# Side-chain preferences of a nanobody against archaeal Rpo5

The site examined on Rpo5, a subunit of archaeal DNA-directed RNA polymerase, posed a mixed chemical problem. Aliphatic and aromatic side chains lay among lysines, an arginine and neutral polar groups, so a binder had to cover nonpolar surface while accommodating groups that are costly to remove from water.

Target sequence: MKKGKVSIHEHGLVPRHEIMEGGEVKELLEKYKIKKEQLPKIKSSDPVIKEIKAVMGDVVKIKRRSRTAGKFISYRLVIE

Starting nanobody (VHH) sequence: QLQLVESGGGLVQAGGSLRLSCTASGRADVMGWFRQGPGKEREFVASIIVPLDITYYADSVKGRFTISRDNAKNTLYLQMNSLKSEDTAVYYCAKGIVTSEGYDYESESAFDVWGKGTRVTVSS

Modelled complex:
Amino acid sequence: MKKGKVSIHEHGLVPRHEIMEGGEVKELLEKYKIKKEQLPKIKSSDPVIKEIKAVMGDVVKIKRRSRTAGKFISYRLVIE
Amino acid sequence: QLQLVESGGGLVQAGGSLRLSCTASGRADVMGWFRQGPGKEREFVASIIVPLDITYYADSVKGRFTISRDNAKNTLYLQMNSLKSEDTAVYYCAKGIVTSEGYDYESESAFDVWGKGTRVTVSS
Repeated sequence: MKKGKVSIHEHGLVPRHEIMEGGEVKELLEKYKIKKEQLPKIKSSDPVIKEIKAVMGDVVKIKRRSRTAGKFISYRLVIE
Repeated sequence: QLQLVESGGGLVQAGGSLRLSCTASGRADVMGWFRQGPGKEREFVASIIVPLDITYYADSVKGRFTISRDNAKNTLYLQMNSLKSEDTAVYYCAKGIVTSEGYDYESESAFDVWGKGTRVTVSS
């Protein structure tokens, strides 16, 4: 289990970022019938990516909260 | 499932810009924009896979139109720049749910719920 959490991640104002396991990535790609390279990108230089120690090729799940829409999730592929 | 309500259509000069909005409620895996010009069949414009932010564009609008979504407001947008007279159409917002059978995210068959459309007229 990865602990990508720091004190700012527990703050309600900052989206939570976590590295997805390979099986979870496979299930996501199969559900939506897409290739990993189609995912929106985030650079490995991004401060949050550095903090959770994600590397090029990882898929990061981003958990956000909206007062109007409730909780929602987005995904990013880490690139250089 | 509830309504999709488009807004932002109007009259604009060629070369101008316009932003369409679509408010939606309920679940969507994919959302998109289609358009129907005078005497033409309805055609794909753009779509987005909601949780993945993966976008698709018709070749005729690539580089000029941008689809986006504001999840906090459950609002889909279509930013239309460098408008041409051939962009004159009724623009429809649509949404759909991904099933276990494959999807073509550029096809009308991927979309189950449709708005009533907003008219865009591009004058020369």

All structures and effects on binding were computed with a model, and none was measured. Residues were numbered sequentially along each chain, not by an antibody scheme. Each nanobody mutant was compared with its parent, the best design up to that point.

## 1. Aspartate 29 to arginine

Asp29, in the binder's first complementarity-determining region (CDR1), rested against target Tyr32. Its mutation to arginine was expected to reduce affinity, and the starting design remained the parent. The mutant could not be placed reliably on the target. A long cation may have been unwelcome near target Lys31, which already lay close to binder Arg27.

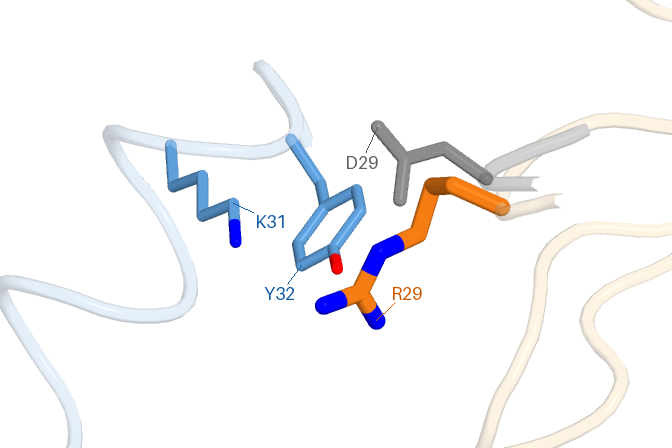
Aspartate 29 (gray) to arginine (orange), overlaid on the parent's pose, with target Lys31 and Tyr32 (blue). Each close-up shows one of several predicted models, with close polar atoms joined by dashes; a bond that most other predictions lack is treated as absent in the text.

## 2. Isoleucine 54 to tryptophan

In CDR2, Ile54 lay against target Ile34, Gln38 and Leu39. Tryptophan here was expected to hurt binding and was not kept. No dependable bound arrangement emerged, possibly because the indole was too bulky for the space that isoleucine occupied.

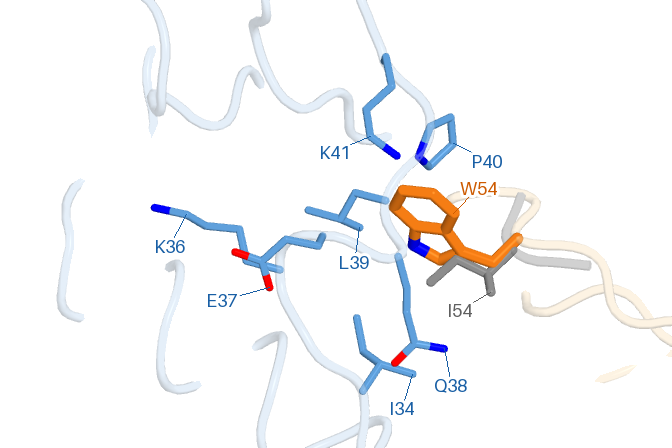
Isoleucine 54 to tryptophan, overlaid on the parent's pose, with target residues including Ile34, Gln38, Leu39 and Pro40.

## 3. Proline 51 to glutamate

Pro51, also in CDR2, made nonpolar contact with target Tyr32. Glutamate was expected to enhance affinity, and this mutant became the parent.

Glu51 formed a salt bridge with target Lys31 and hydrogen-bonded to Tyr32 and Tyr75 while lying against both. A carboxylate can pair with a cation and accept hydrogen bonds from tyrosine hydroxyls at the same time. These gains apparently outweighed the loss of binder Asp29's contact with Tyr32 and of a hydrogen bond from the binder's Ala72 backbone to target Ser66.

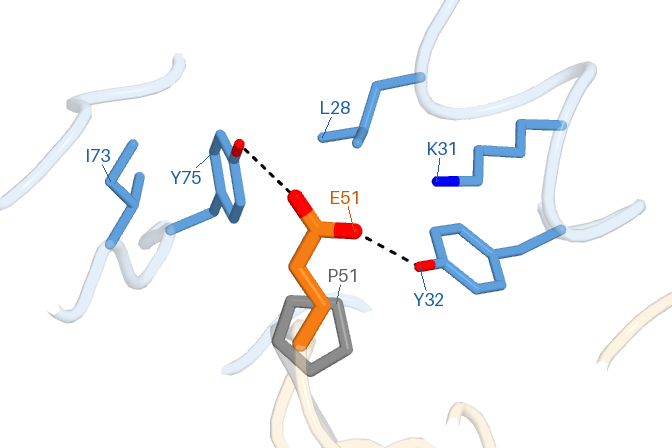
Proline 51 to glutamate, with target Leu28, Lys31, Tyr32, Ile73 and Tyr75.

## 4. Tyrosine 56 to leucine

Tyr56, at the edge of CDR2, hydrogen-bonded to target Gln38. The leucine mutant was expected to have reduced affinity, so tyrosine stayed. Leu56 made no persistent contact with the target, suggesting that a shorter, branched side chain could not stand in for the flat ring.

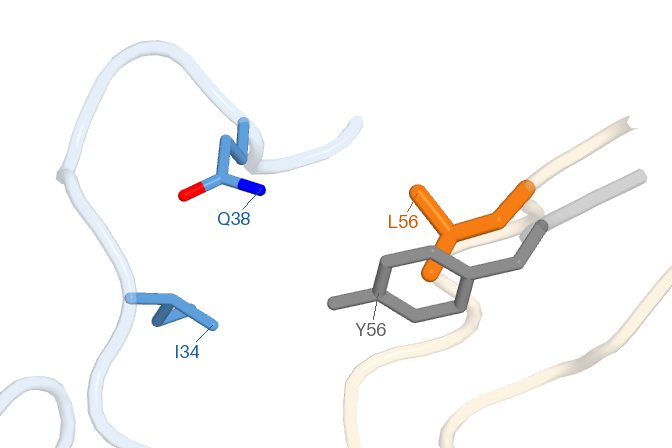
Tyrosine 56 to leucine, with target Ile34 and Gln38.

## 5. Glutamate 51 to phenylalanine

Phenylalanine replaced the Glu51 that engaged target Lys31, Tyr32 and Tyr75. The mutation was expected to hurt, and glutamate was retained. Phe51 only grazed target Tyr32, Ile73, Ser74 and Tyr75. Even among aromatic neighbors, a ring seemed a poor exchange for the salt bridge and hydrogen bonds.

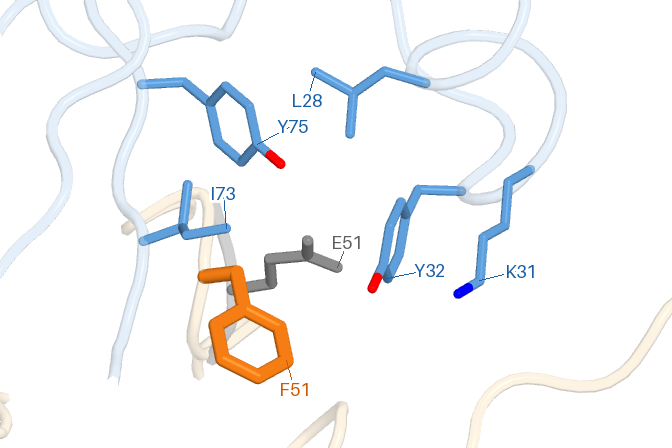
Glutamate 51 to phenylalanine, with target Leu28, Lys31, Tyr32, Ile73 and Tyr75.

## 6. Tyrosine 105 to valine

From CDR3, Tyr105 hydrogen-bonded to the backbone of target Tyr32. Valine was expected to reduce affinity and was set aside. Val105 had no lasting target contact, probably for lack of reach. Elsewhere, binder Val98 and Tyr103 settled against target Lys31 and Tyr32, respectively, while binder Ile54 lost contact with target Ile34.

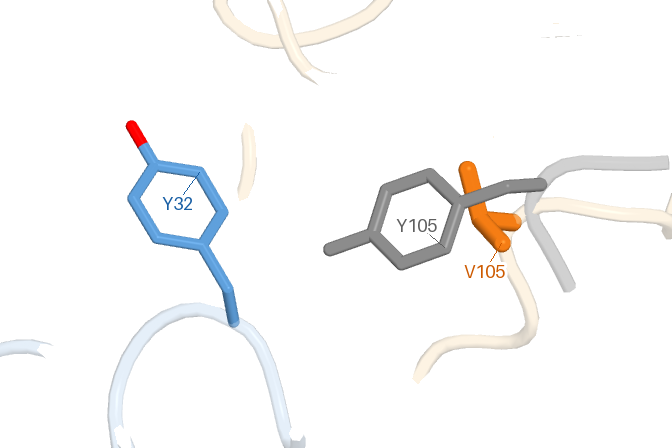
Tyrosine 105 to valine, with target Tyr32.

## 7. Aspartate 53 to glutamate

Asp53 in CDR2 formed a salt bridge with Arg76, on a target strand. Lengthening it to glutamate was expected to help binding, and the mutation was carried forward with Glu51. Glu53 made the same salt bridge, so the contacts did not explain the gain. The extra methylene may have let the charges meet with less strain.

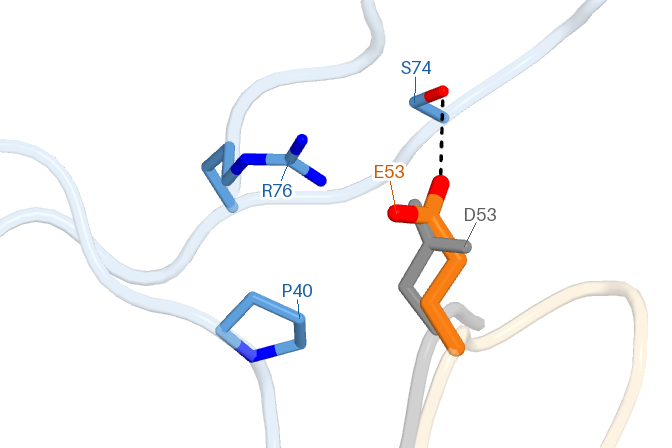
Aspartate 53 to glutamate, with target Pro40, Ser74 and Arg76.

## 8. Tyrosine 56 to arginine

Arginine took the place of Tyr56, the hydrogen-bond partner of target Gln38. This was expected to reduce affinity, and the parent stood. Arg56 merely brushed Gln38. Although long enough and rich in donors, its flexible, charged side chain perhaps settled less readily than a rigid ring.

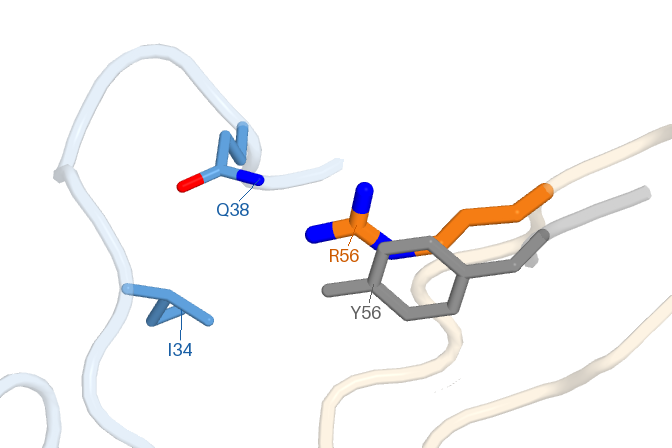
Tyrosine 56 to arginine, with target Ile34 and Gln38.

## 9. Tyrosine 103 to aspartate

Tyr103 in CDR3 had only glancing contact with target Lys33. Aspartate was expected to leave affinity about the same and was not adopted. Asp103 found no stable partner despite the nearby lysine, which suggested that this position was peripheral to the interface.

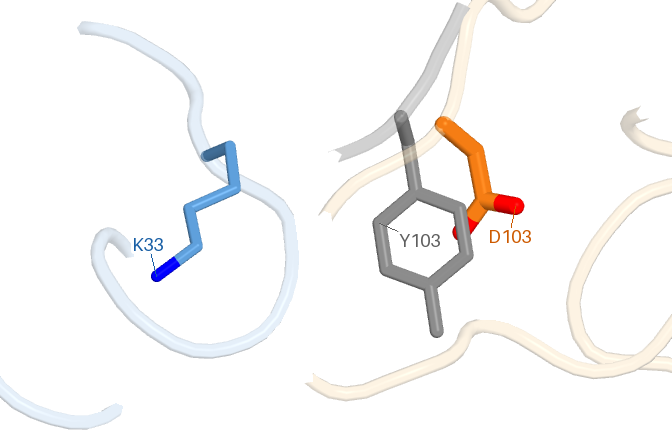
Tyrosine 103 to aspartate, with target Lys33.

## 10. Isoleucine 54 to valine

Ile54, in contact with target Ile34, Gln38 and Leu39, was shortened to valine. The change was expected to enhance affinity, and it joined Glu51 and Glu53 in the new parent. Val54 still lay against Gln38 and Leu39 but no longer against Ile34. The contacts alone did not account for the improvement, though a smaller nonpolar group may have seated the loop more comfortably.

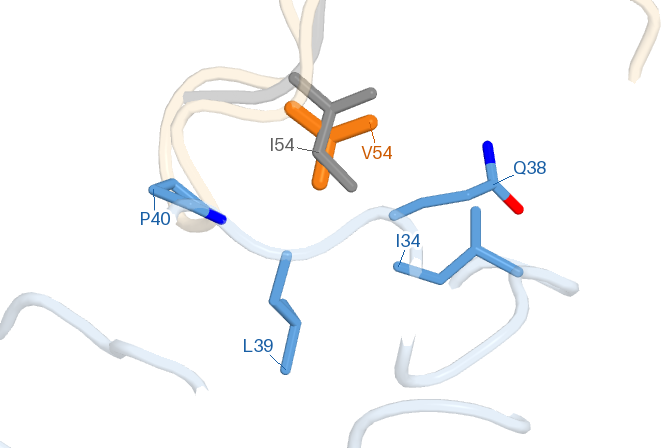
Isoleucine 54 to valine, with target Ile34, Gln38, Leu39 and Pro40.

## 11. Valine 54 to phenylalanine

Val54 sat against target Gln38 and Leu39. Phenylalanine was expected to reduce affinity sharply, and valine was kept. The mutant had no reliably predicted binding mode. Together with the tryptophan result, this pointed to a space too tight for an aromatic ring.

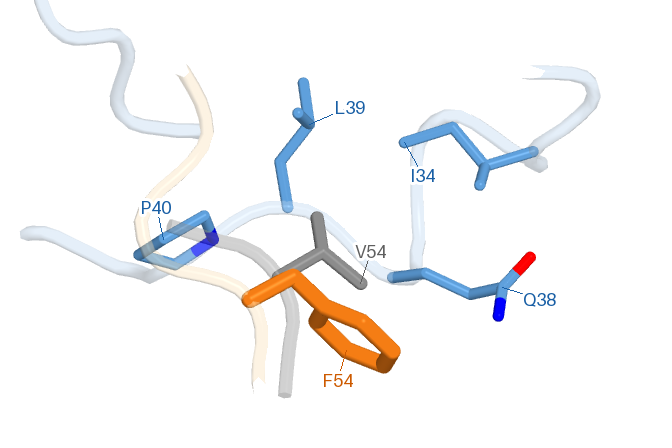
Valine 54 to phenylalanine, with target Ile34, Gln38, Leu39 and Pro40.

## 12. Glutamate 51 to histidine

Glu51, which linked target Lys31, Tyr32 and Tyr75, was changed to histidine. The mutation was expected to hurt and was dropped. His51 made only marginal contact with target Tyr32, Ile73, Ser74 and Tyr75, and binder Leu52 lost its packing against target Leu39. Histidine can form hydrogen bonds but carries no negative charge, so the carboxylate itself probably mattered.

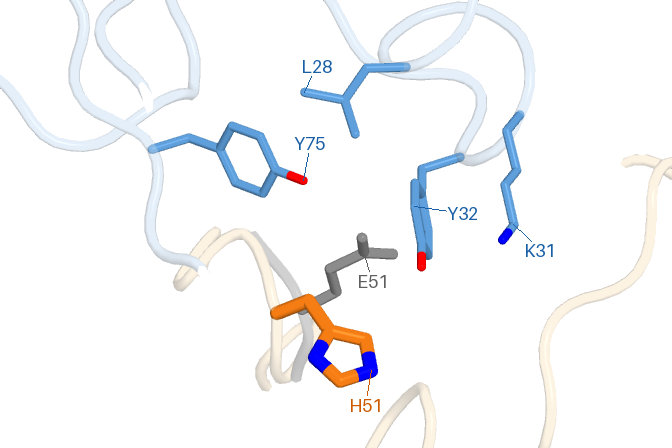
Glutamate 51 to histidine, with target Leu28, Lys31, Tyr32 and Tyr75.

## 13. Isoleucine 49 to leucine

Ile49, early in CDR2, leaned on target Tyr32. Its isomer leucine was expected to reduce affinity, so isoleucine remained. Leu49 still met Tyr32, but binder Glu51 lost both its salt bridge to target Lys31 and its packing against Tyr32. Moving the branch point seemed to have preserved the local contact at a neighbor's expense.

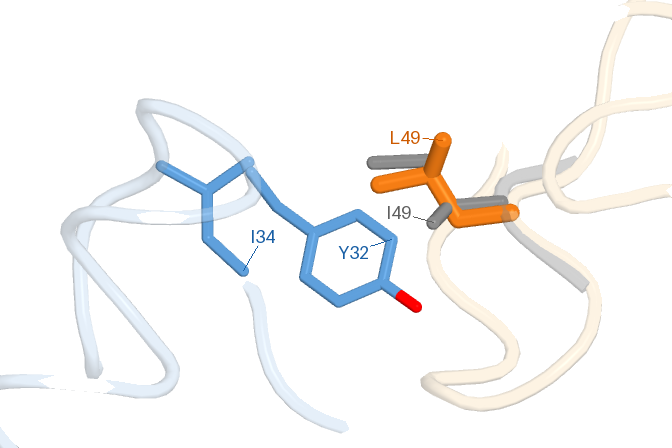
Isoleucine 49 to leucine, with target Tyr32 and Ile34.

## 14. Glutamate 53 to valine

In the current parent, Glu53 paired with target Arg76 and also hydrogen-bonded to Ser74. Valine was expected to hurt binding severely and was rejected. Val53 made neither interaction and only skimmed target Pro40. Since both acids had reached Arg76, the missing charge pair was a likely cause.

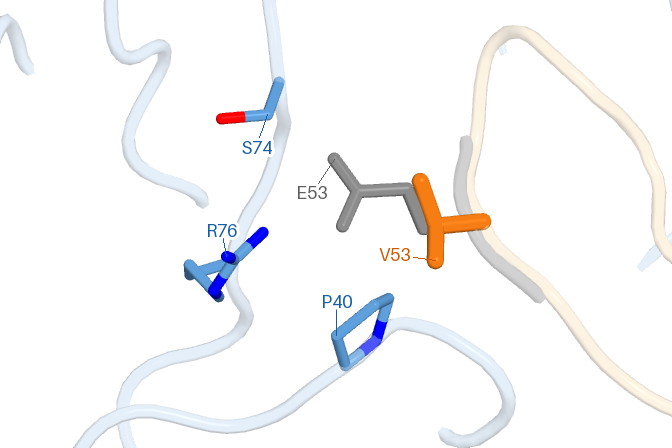
Glutamate 53 to valine, with target Pro40, Ser74 and Arg76.

## 15. Tyrosine 105 to arginine

Tyr105, hydrogen-bonded to the target backbone at Tyr32, was exchanged for arginine. Reduced affinity was expected, and the parent was unchanged. Arg105 nevertheless hydrogen-bonded to the backbone of target Tyr32 and Lys33, leaving the decline unexplained by contacts. Losing the ring, or bringing positive charge toward a lysine-rich stretch, may have been responsible.

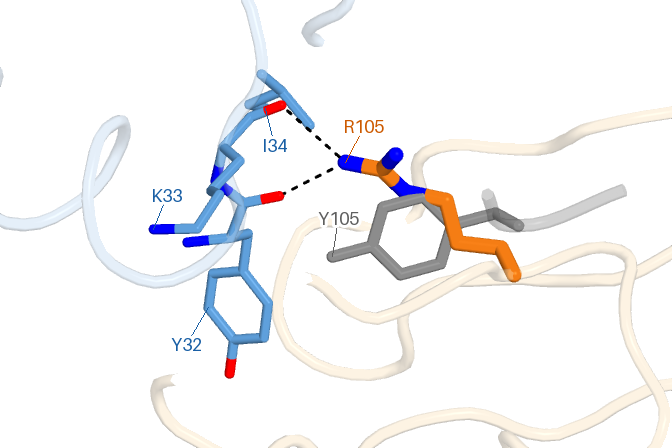
Tyrosine 105 to arginine, with target Tyr32, Lys33 and Ile34.

## 16. Valine 54 to asparagine

Asparagine put a polar amide where Val54 met target Gln38 and Leu39. It was expected to reduce affinity greatly and was not retained. Asn54 hydrogen-bonded to the Gln38 backbone and lay against target Pro40, while binder Tyr56 lost its hydrogen bond to Gln38. The new bond probably did not repay the cost of desolvating an amide and giving up valine's nonpolar fit.

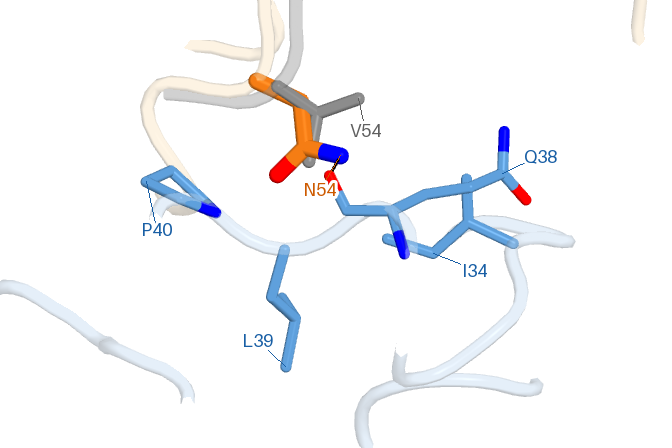
Valine 54 to asparagine, with target Ile34, Gln38, Leu39 and Pro40.

## 17. Tyrosine 56 to tryptophan

Tyr56, with its hydrogen bond to target Gln38, was enlarged to tryptophan. This was expected neither to help nor to hurt appreciably, and tyrosine stayed. Trp56 rested on target Ile34 instead, suggesting that another aromatic residue could serve about as well through a different contact.

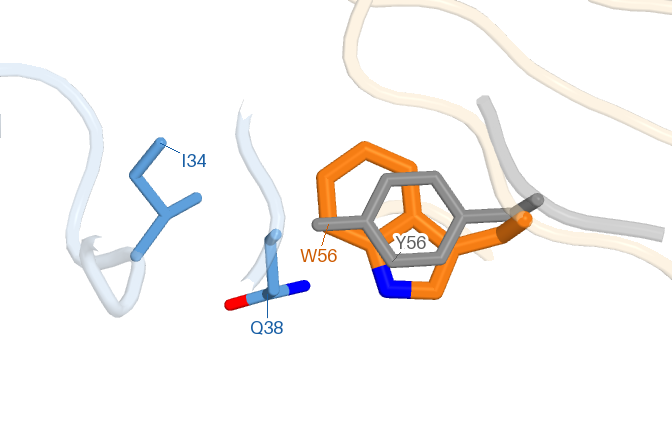
Tyrosine 56 to tryptophan, with target Ile34 and Gln38.

## 18. Tyrosine 56 to phenylalanine

Phenylalanine removed the hydroxyl from Tyr56, which had hydrogen-bonded to target Gln38. Affinity was expected to hold roughly steady, and the parent was kept. Phe56 touched Gln38 only lightly. Because phenylalanine and tryptophan were tolerated while leucine and arginine were not, the ring appeared to matter more than the hydrogen bond.

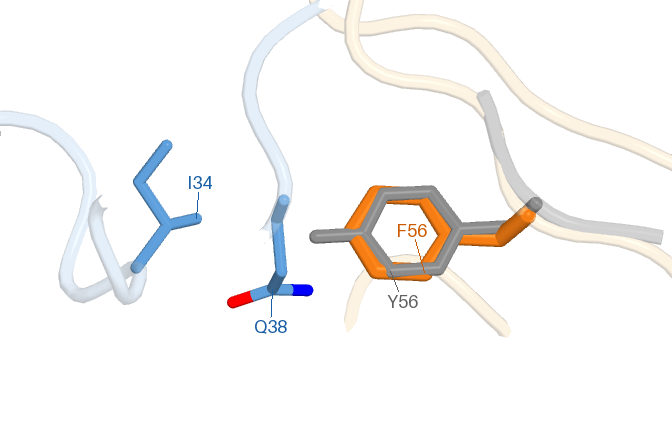
Tyrosine 56 to phenylalanine, with target Ile34 and Gln38.

## 19. Serine 100 to glycine

Ser100 in CDR3 made faint contact with target Lys33. Glycine was expected to have little effect on affinity and was not carried forward. Gly100 showed similarly faint contact, implying that the serine side chain contributed little.

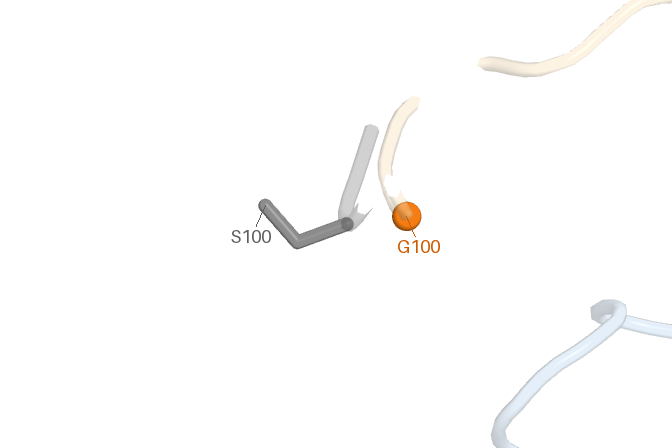
Serine 100 to glycine, with no target residue near enough to be drawn.

## The resulting design and the target's preferences

The best design was mutant 10, which combined proline 51 to glutamate, aspartate 53 to glutamate and isoleucine 54 to valine. It was predicted to bind far better than the starting nanobody.

Final sequence: QLQLVESGGGLVQAGGSLRLSCTASGRADVMGWFRQGPGKEREFVASIIVELEVTYYADSVKGRFTISRDNAKNTLYLQMNSLKSEDTAVYYCAKGIVTSEGYDYESESAFDVWGKGTRVTVSS

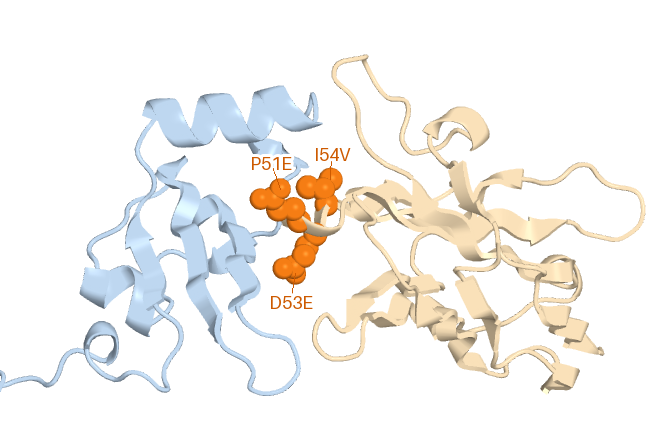
The final complex, with the target pale blue, the binder pale orange and the side chains that differ from the start as orange spheres.

CDR2 carried most of this confidently modelled interface. Binder Leu52 lay against target Leu28, Tyr32, Ile34, Leu39 and Tyr75, flanked by glutamates that reached target Lys31 and Arg76. Outside CDR2, binder Val98 and Tyr105 also met target Tyr32, and binder Asn71 rested on target Phe72. Leu52, Asn71 and Val98 were never varied, so their preferences remained untested.

On the binder, the predictions favored glutamate at positions 51 and 53, a small nonpolar valine at 54, isoleucine over leucine at 49, an aromatic ring at 56 and tyrosine at 105. They were indifferent to the mutations tried at 100 and 103. They disfavored removing either CDR2 acid, placing a bulky ring or a polar amide at 54, swapping the rings at 56 or 105 for aliphatic groups, and introducing arginine at 29, 56 or 105 against this already basic surface.